Designing a nanobody against an archaeal OB domain

The surface this nanobody covers is a stretch of beta strands on an OB domain-containing protein from Theionarchaea archaeon, together with neighboring loops and a small piece of helix. It mixes aromatic side chains with acidic and other polar ones. All structures and binding outcomes here are computed predictions, and none has been measured in an experiment.

Target sequence: MRWEDNIPVINWRDAHKYYNQYVIVEGTIVDTFNSGNVCFLNFHTDYQYFTAVIFACDFPGFLMSPEVFYCGKKVYIIGIIKEYNGSPEIIVKTPQQIRVIRKGGWLYRLQ

Starting nanobody sequence: QVQLVESGGGLVRPGGSLRLSCAASGSILSFVFMGWYRQAPGKQRELVARIALDGRTSYADSVKGRFTISRDNAKNAVYLQMNSLKPEDTAVYYCNATKAGNGYEDYWGQGTQVTVSS

Backbone model:
Amino acid sequence: MRWEDNIPVINWRDAHKYYNQYVIVEGTIVDTFNSGNVCFLNFHTDYQYFTAVIFACDFPGFLMSPEVFYCGKKVYIIGIIKEYNGSPEIIVKTPQQIRVIRKGGWLYRLQ
Amino acid sequence: QVQLVESGGGLVRPGGSLRLSCAASGSILSFVFMGWYRQAPGKQRELVARIALDGRTSYADSVKGRFTISRDNAKNAVYLQMNSLKPEDTAVYYCNATKAGNGYEDYWGQGTQVTVSS
């Protein structure tokens, strides 16, 4: 699926500047955590920074466990940046919101 | 339903210490986050410290190095050790716990007053 050309692309460090805006966030997922009820794809070890969040009701849409598949990958994540308790996040409902960046800058379609 | 009960607030001089406790009526392993928020008069409620189920902690910049959040799974409790207290730390401190599944569900205690004054 192709994303629109005019959607802002921002670094994950700047996510707190874009609340309630539809954006593409770029960064590397440095670690992940899946509680069984929620999966966090983290761009920083501190949960106060931008994270991509997958709730358990959406797990079935992912071919593999997202905490295993995305860990360590450089990605684009598209969605609305929401504020949860002072922290920026995108709630990811489908794998089509995440594109893994291959070496050389080419986008890779996932799952 | 889950109940959260805070204790340990009070009046303390600048430079002093307090330890806040939050007891949950059920297992804290059901919460993806537990934490402490504070609200001073005329201000919005703000995050002070948060501990995640995986053990990671987050702190507001204004309290880093002075406050420490911890938990005791056997006692179903979360603690906030507050050292080197300053007048700007004066607020009502609220315990919070978050469940996740189909969105977030937050639970709040009734709050405990902390007053830092000469």

Numbering runs sequentially along each chain, without an antibody scheme. The binder's CDR1 loop lies against target Val38, Phe40, Tyr47 and Tyr84. CDR2 meets target Asp31, Phe33 and the loop from Thr45 to Gln48, while CDR3 reaches target Phe55, Tyr84 and Glu89. Both chains have a Phe33.

Each candidate makes replacements in the running best, initially the starting nanobody, and is compared with it. Replacements carry forward only when the candidate ranks higher.

What happens with G101S and G103A, both in CDR3?

Result: Predicted affinity rises, and both replacements carry forward. Binder Ser101 keeps the glycine's backbone hydrogen bond to target Ala56, and position 103 still only grazes target Phe55. The contacts do not explain the gain, though replacing glycine may stiffen the loop.

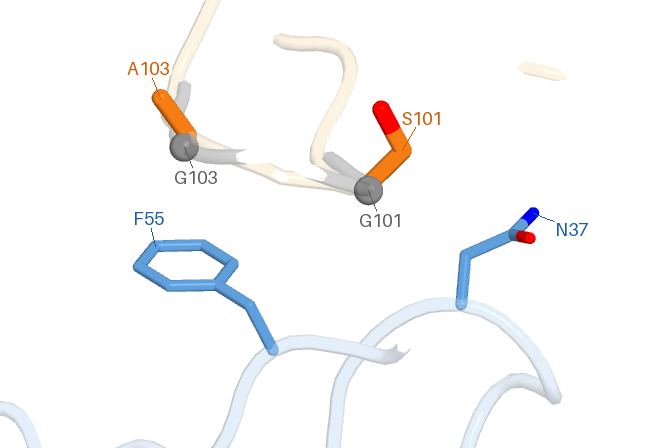
G101S and G103A near target Asn37 and Phe55, with old side chains in gray, new ones in orange and target residues in blue. Throughout, dashed lines are the polar contacts of just the one model drawn; only those that persist from model to model count as bonds in the text.

How do R56N and S58V in CDR2 fare alongside S101T in CDR3?

Result: Predicted affinity falls sharply. Binder Asn56 loses arginine's salt bridge to target Asp31 and its hydrogen bond to target Tyr47. Val58 has no hydroxyl for serine's bond to target Asp46, while Thr101 keeps its backbone bond. Binder Asp54 now sits near the like charge of target Asp31, so this acidic patch probably needs a positive partner.

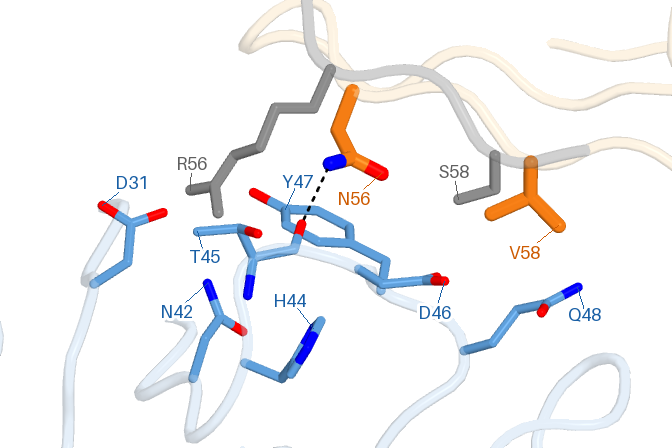
R56N and S58V with target Asp31, Thr45, Asp46, Tyr47 and Gln48.

What follows from S58Y in CDR2 and T98I in CDR3?

Result: The candidate ranks far lower. Binder Tyr58 still touches target Gln48 but loses the hydrogen bond to target Asp46. Ile98 stays against target Tyr84 but cannot hydrogen bond to it as threonine does. Binder Phe33 also loses contact with that tyrosine. Small hydroxyl side chains may suit both sites better than larger, greasier ones.

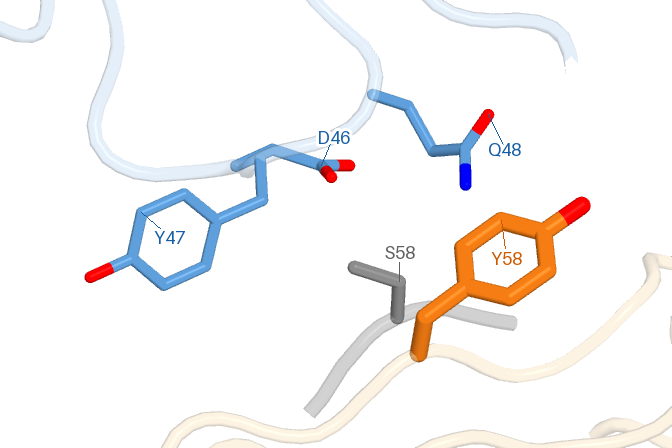
S58Y beside target Asp46, Tyr47 and Gln48.

What about L53I in CDR2, with T98F and A103L in CDR3?

Result: Predicted affinity decreases greatly, and no reliable binding arrangement emerges. In the running best, binder Leu53 rests on target Phe33 and Thr98 bonds to target Tyr84. Phenylalanine removes that hydroxyl and adds bulk, a plausible cause that cannot be separated from the other replacements.

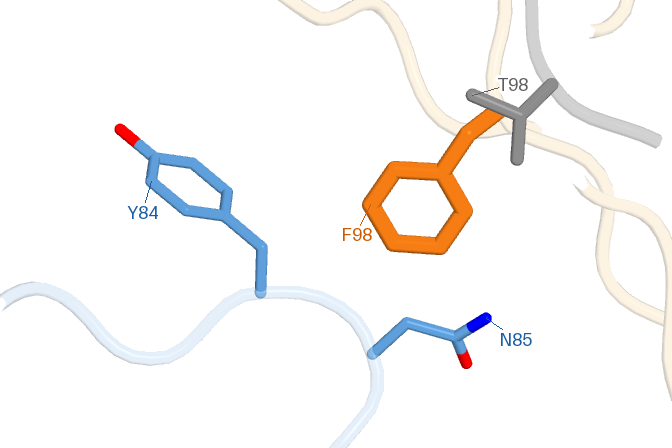
T98F near target Tyr84 and Asn85.

How does D54N in CDR2 combine with N102F and A103M in CDR3?

Result: Predicted affinity is about unchanged, so the running best stays. Binder Asn54 keeps the hydrogen bond to target Tyr47, though it no longer packs against the ring, and Arg56 loses its own hydrogen bonds. Phe102 gives up asparagine's contact with target Cys57 and, like Met103, only brushes target Phe55. Position 54 seems not to need a charge.

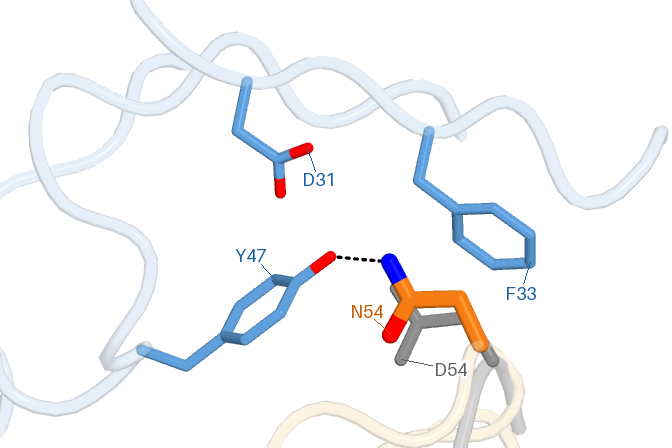
D54N with target Asp31, Phe33 and Tyr47.

What do F33M in CDR1 and D54Y in CDR2 do?

Result: Predicted affinity drops steeply, leaving the binder's placement uncertain. Binder Phe33 normally nestles among target Phe40, Tyr47 and Tyr84, where flexible methionine may be a poor substitute for a flat ring. Tyrosine may also be too large for Asp54's place by target Phe33 and Tyr47.

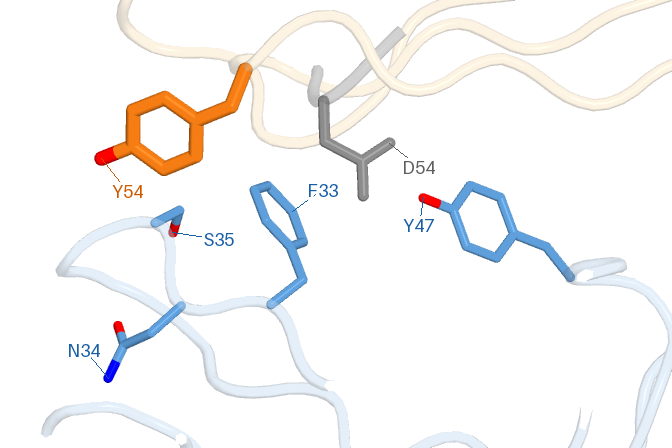
D54Y near target Phe33, Asn34, Ser35 and Tyr47.

Where do V32I in CDR1 and D54S in CDR2 lead?

Result: Predicted affinity increases, and this candidate becomes the running best. Binder Ile32 keeps valine's contacts with target Val38 and Phe40 and also reaches target Phe33. Ser54 retains the hydrogen bond to target Tyr47 with less packing, while Arg56 exchanges its hydrogen bonds for contact with target Thr45. Better filling of the hydrophobic patch is a likely reason, although V32I is not tested alone.

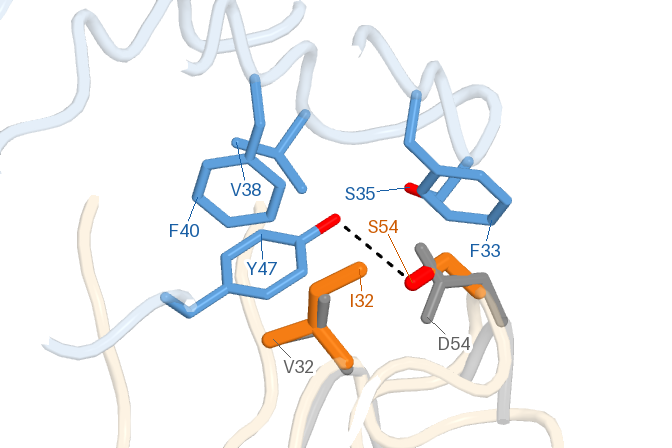
V32I and D54S with target Phe33, Val38, Phe40 and Tyr47.

What is the effect of S101Q, A103F and Y104R, all in CDR3?

Result: This candidate ranks much lower. Binder Gln101 loses the backbone bond to target Ala56, and Phe103 finds no lasting contact. Arg104 still lies against target Phe55 and Tyr84 and turns tyrosine's hydrogen bond with target Glu89 into a salt bridge. The new charge pair does not rescue the combination, perhaps because a ring fits better between these aromatics.

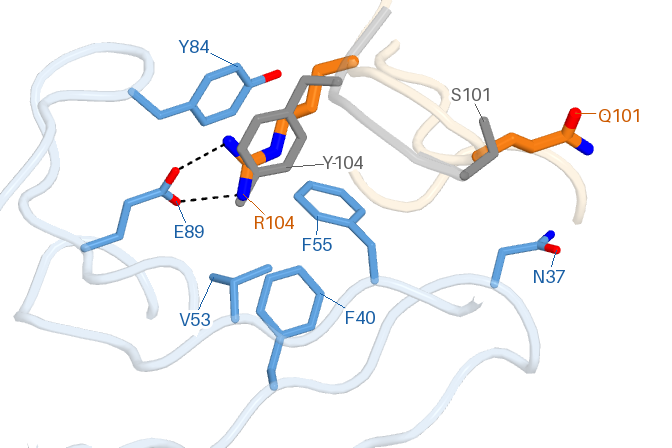
Y104R and S101Q with target Asn37, Phe55, Tyr84 and Glu89.

How does the binder respond to L53P in CDR2 and Y104D in CDR3?

Result: Predicted affinity falls a long way, and the complex has no dependable geometry. Aspartate at binder position 104 removes the ring and would bring negative charge toward target Glu89. Proline may bend CDR2 where leucine meets target Phe33. Either could be responsible.

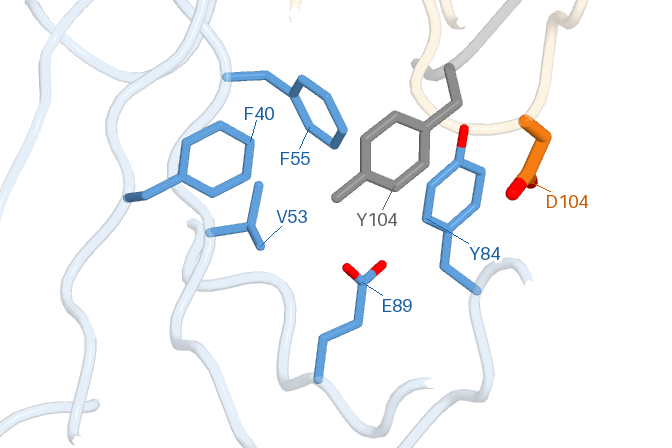
Y104D, laid onto the earlier design's pose, near target Phe55, Tyr84 and Glu89.

What comes of F33A in CDR1 together with L53F in CDR2?

Result: The design ranks far lower and cannot be placed with confidence. Alanine at binder position 33 would leave a gap among target Phe40, Tyr47 and Tyr84. A ring added at position 53, which faces target Phe33, does not compensate and may itself crowd the interface.

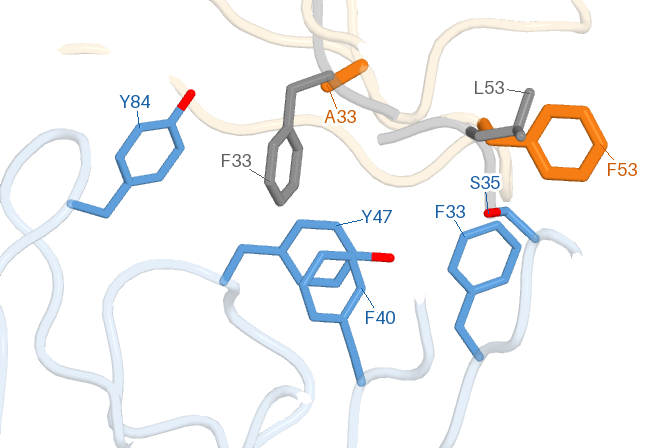
F33A and L53F with target Phe33, Phe40, Tyr47 and Tyr84.

How do the neighboring CDR3 replacements A100H and S101L fare?

Result: There is a large decrease in predicted affinity, with no clear binding mode. Binder Ala100 sits against target Val38 and Phe55, and Ser101 holds target Ala56 through its backbone. Such a close approach may leave little room for bigger side chains.

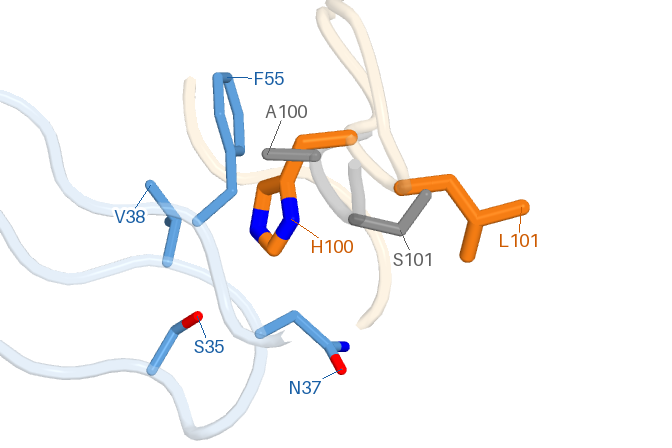
A100H and S101L near target Asn37, Val38 and Phe55.

What happens with R56K and S58N in CDR2?

Result: Predicted affinity decreases sharply. Binder Lys56 keeps the salt bridge to target Asp31, and Asn58 still bonds to target Asp46. However, position 58 loses contact with target Gln48, as does framework Leu47 of the binder, and binder Arg50 loses its bond to target Ser87. Preserving the local polar pairs is apparently not enough when nearby contacts slip.

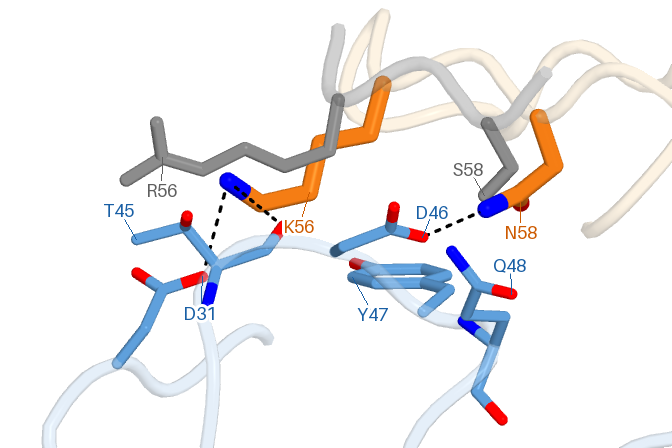
R56K and S58N with target Asp31, Asp46, Tyr47 and Gln48.

What about T57A in CDR2 and N102D in CDR3?

Result: The candidate ranks much lower. Binder position 57 loses only a glancing contact with target Asp46, and Asp102 touches target Cys57 as asparagine does. These small changes do not account for the loss. Added negative charge near an acidic surface is one possibility.

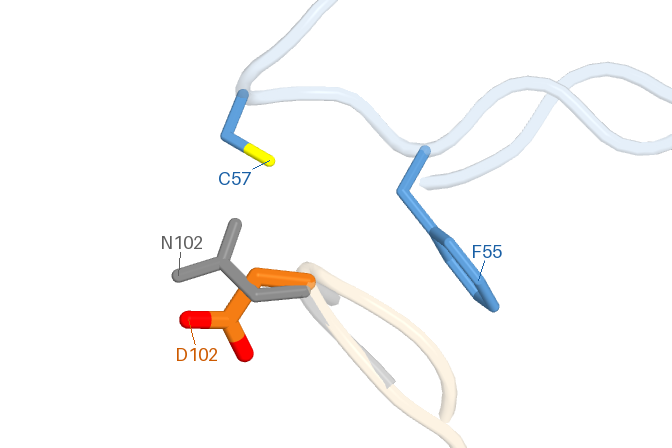
N102D beside target Phe55 and Cys57.

What do L53E in CDR2 and N102L in CDR3 bring?

Result: Predicted affinity falls steeply. Binder Glu53 still meets target Phe33, and Leu102 still meets target Cys57, so the contacts alone give no explanation. A carboxylate may be a poor replacement for leucine against an aromatic ring, since shielding it from water is costly.

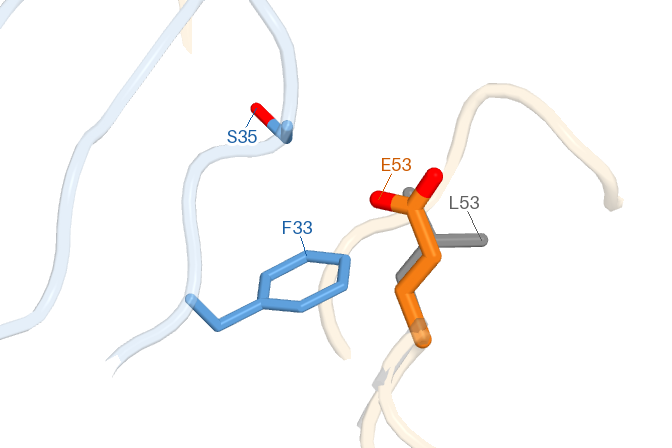
L53E near target Phe33 and Ser35.

How does R56Y in CDR2 fare with N102T and D106G in CDR3?

Result: Predicted affinity drops greatly, and the binder's position is unresolved. Tyrosine at binder position 56 cannot form a salt bridge with target Asp31, and glycine at 106 lacks the side chain that bonds to target Tyr84. Both are plausible costs, while the part played by Thr102 is unknown.

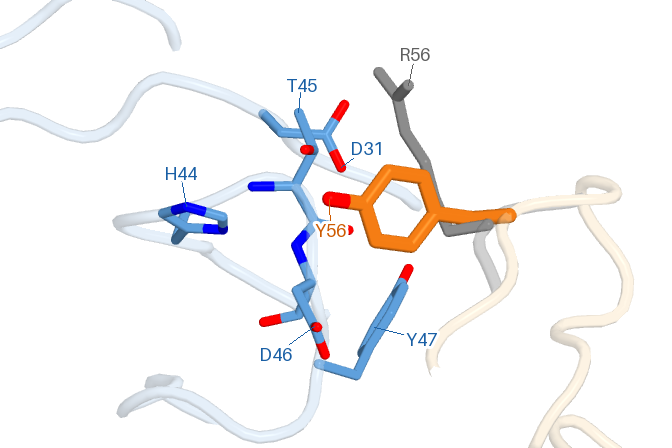
R56Y, laid onto the earlier design's pose, with target Asp31, Thr45, Asp46 and Tyr47.

What follows from R56T in CDR2 and A103G in CDR3?

Result: This design ranks far lower. Binder Thr56 touches target Tyr47 but has no salt bridge to target Asp31, and binder Ser54 loses its bond to that tyrosine. Gly103 skims target Phe55 just as alanine does, which points to position 56 as the likelier cause.

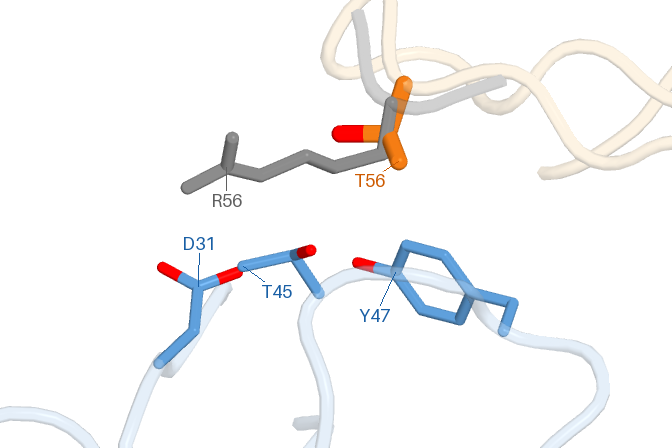
R56T with target Asp31, Thr45 and Tyr47.

What is the effect of F33Y in CDR1 and T57S in CDR2?

Result: Predicted affinity decreases greatly, and no trustworthy complex is found. An added hydroxyl on binder Phe33 may not fit among target Phe40, Tyr47 and Tyr84. Yet binder Thr57, despite its faint contact with target Asp46, could help shape CDR2, and both candidates that replace it fare badly.

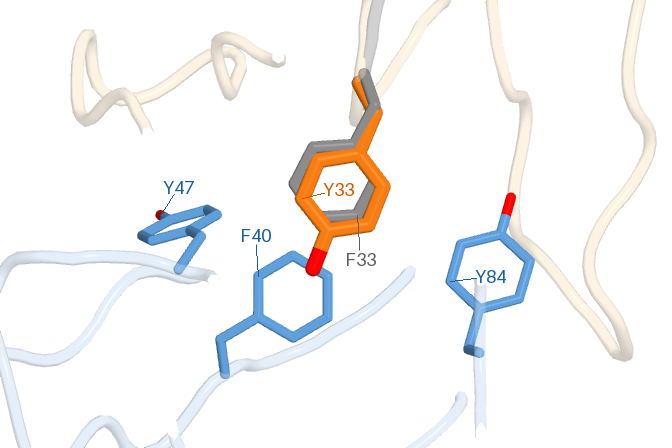
F33Y among target Phe40, Tyr47 and Tyr84.

Where do S54D and R56K in CDR2, with A103G in CDR3, lead?

Result: Predicted affinity rises, and the candidate becomes the running best. Binder Asp54 regains packing against target Tyr47 while keeping the hydrogen bond. Lys56 preserves the salt bridge to target Asp31, and Gly103 remains marginal. No single replacement can take the credit, but lysine and glycine are workable here, which casts suspicion on S58N and R56T in the earlier pairs.

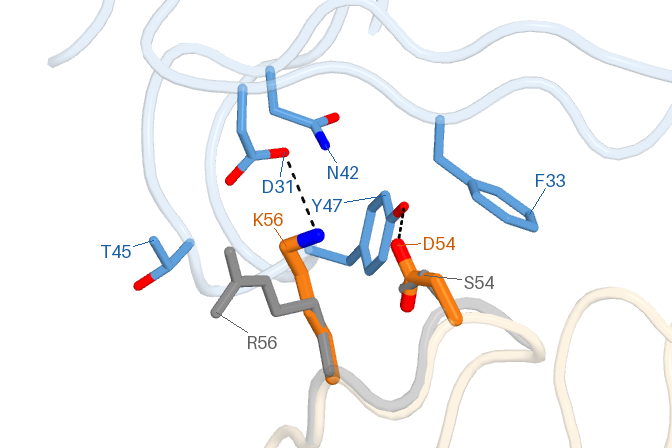
R56K and S54D with target Asp31, Phe33, Thr45 and Tyr47.

This candidate is the overall best, ranking far higher than the start, with a confidently predicted interface. Positions 54 and 103 have returned to their original residues, leaving V32I, R56K and G101S.

Final nanobody sequence: QVQLVESGGGLVRPGGSLRLSCAASGSILSFIFMGWYRQAPGKQRELVARIALDGKTSYADSVKGRFTISRDNAKNAVYLQMNSLKPEDTAVYYCNATKASNGYEDYWGQGTQVTVSS

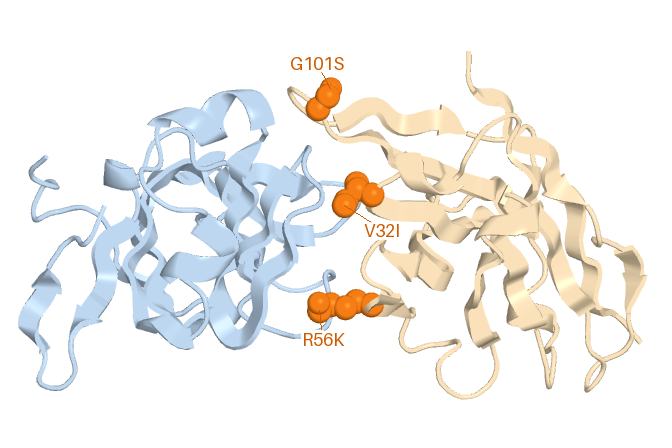
The final complex, with the target in pale blue, the binder in pale orange and side chains that differ from the start as orange spheres.

For this target, the predictions favor a close fit to the aromatic surface: binder Ile32 against target Phe33, Val38 and Phe40, binder Phe33 among the target's rings, and binder Leu53 against target Phe33. They also favor binder Tyr104, which combines ring packing with a hydrogen bond to target Glu89.

Around these, they favor a positive side chain at binder position 56 for target Asp31 and a small hydrogen-bonding one at 54 for target Tyr47. Binder Ser58 suits target Asp46, and binder Thr98 and Asp106 suit target Tyr84. Binder position 103 tolerates several residues.

The changes to avoid in the binder are neutralizing position 56, enlarging 58, 98, 100 or 101 beyond their final residues, placing acids at 53, 102 or 104, and replacing Phe33 or Thr57. Because every replacement comes in a combination, each of these preferences remains an inference.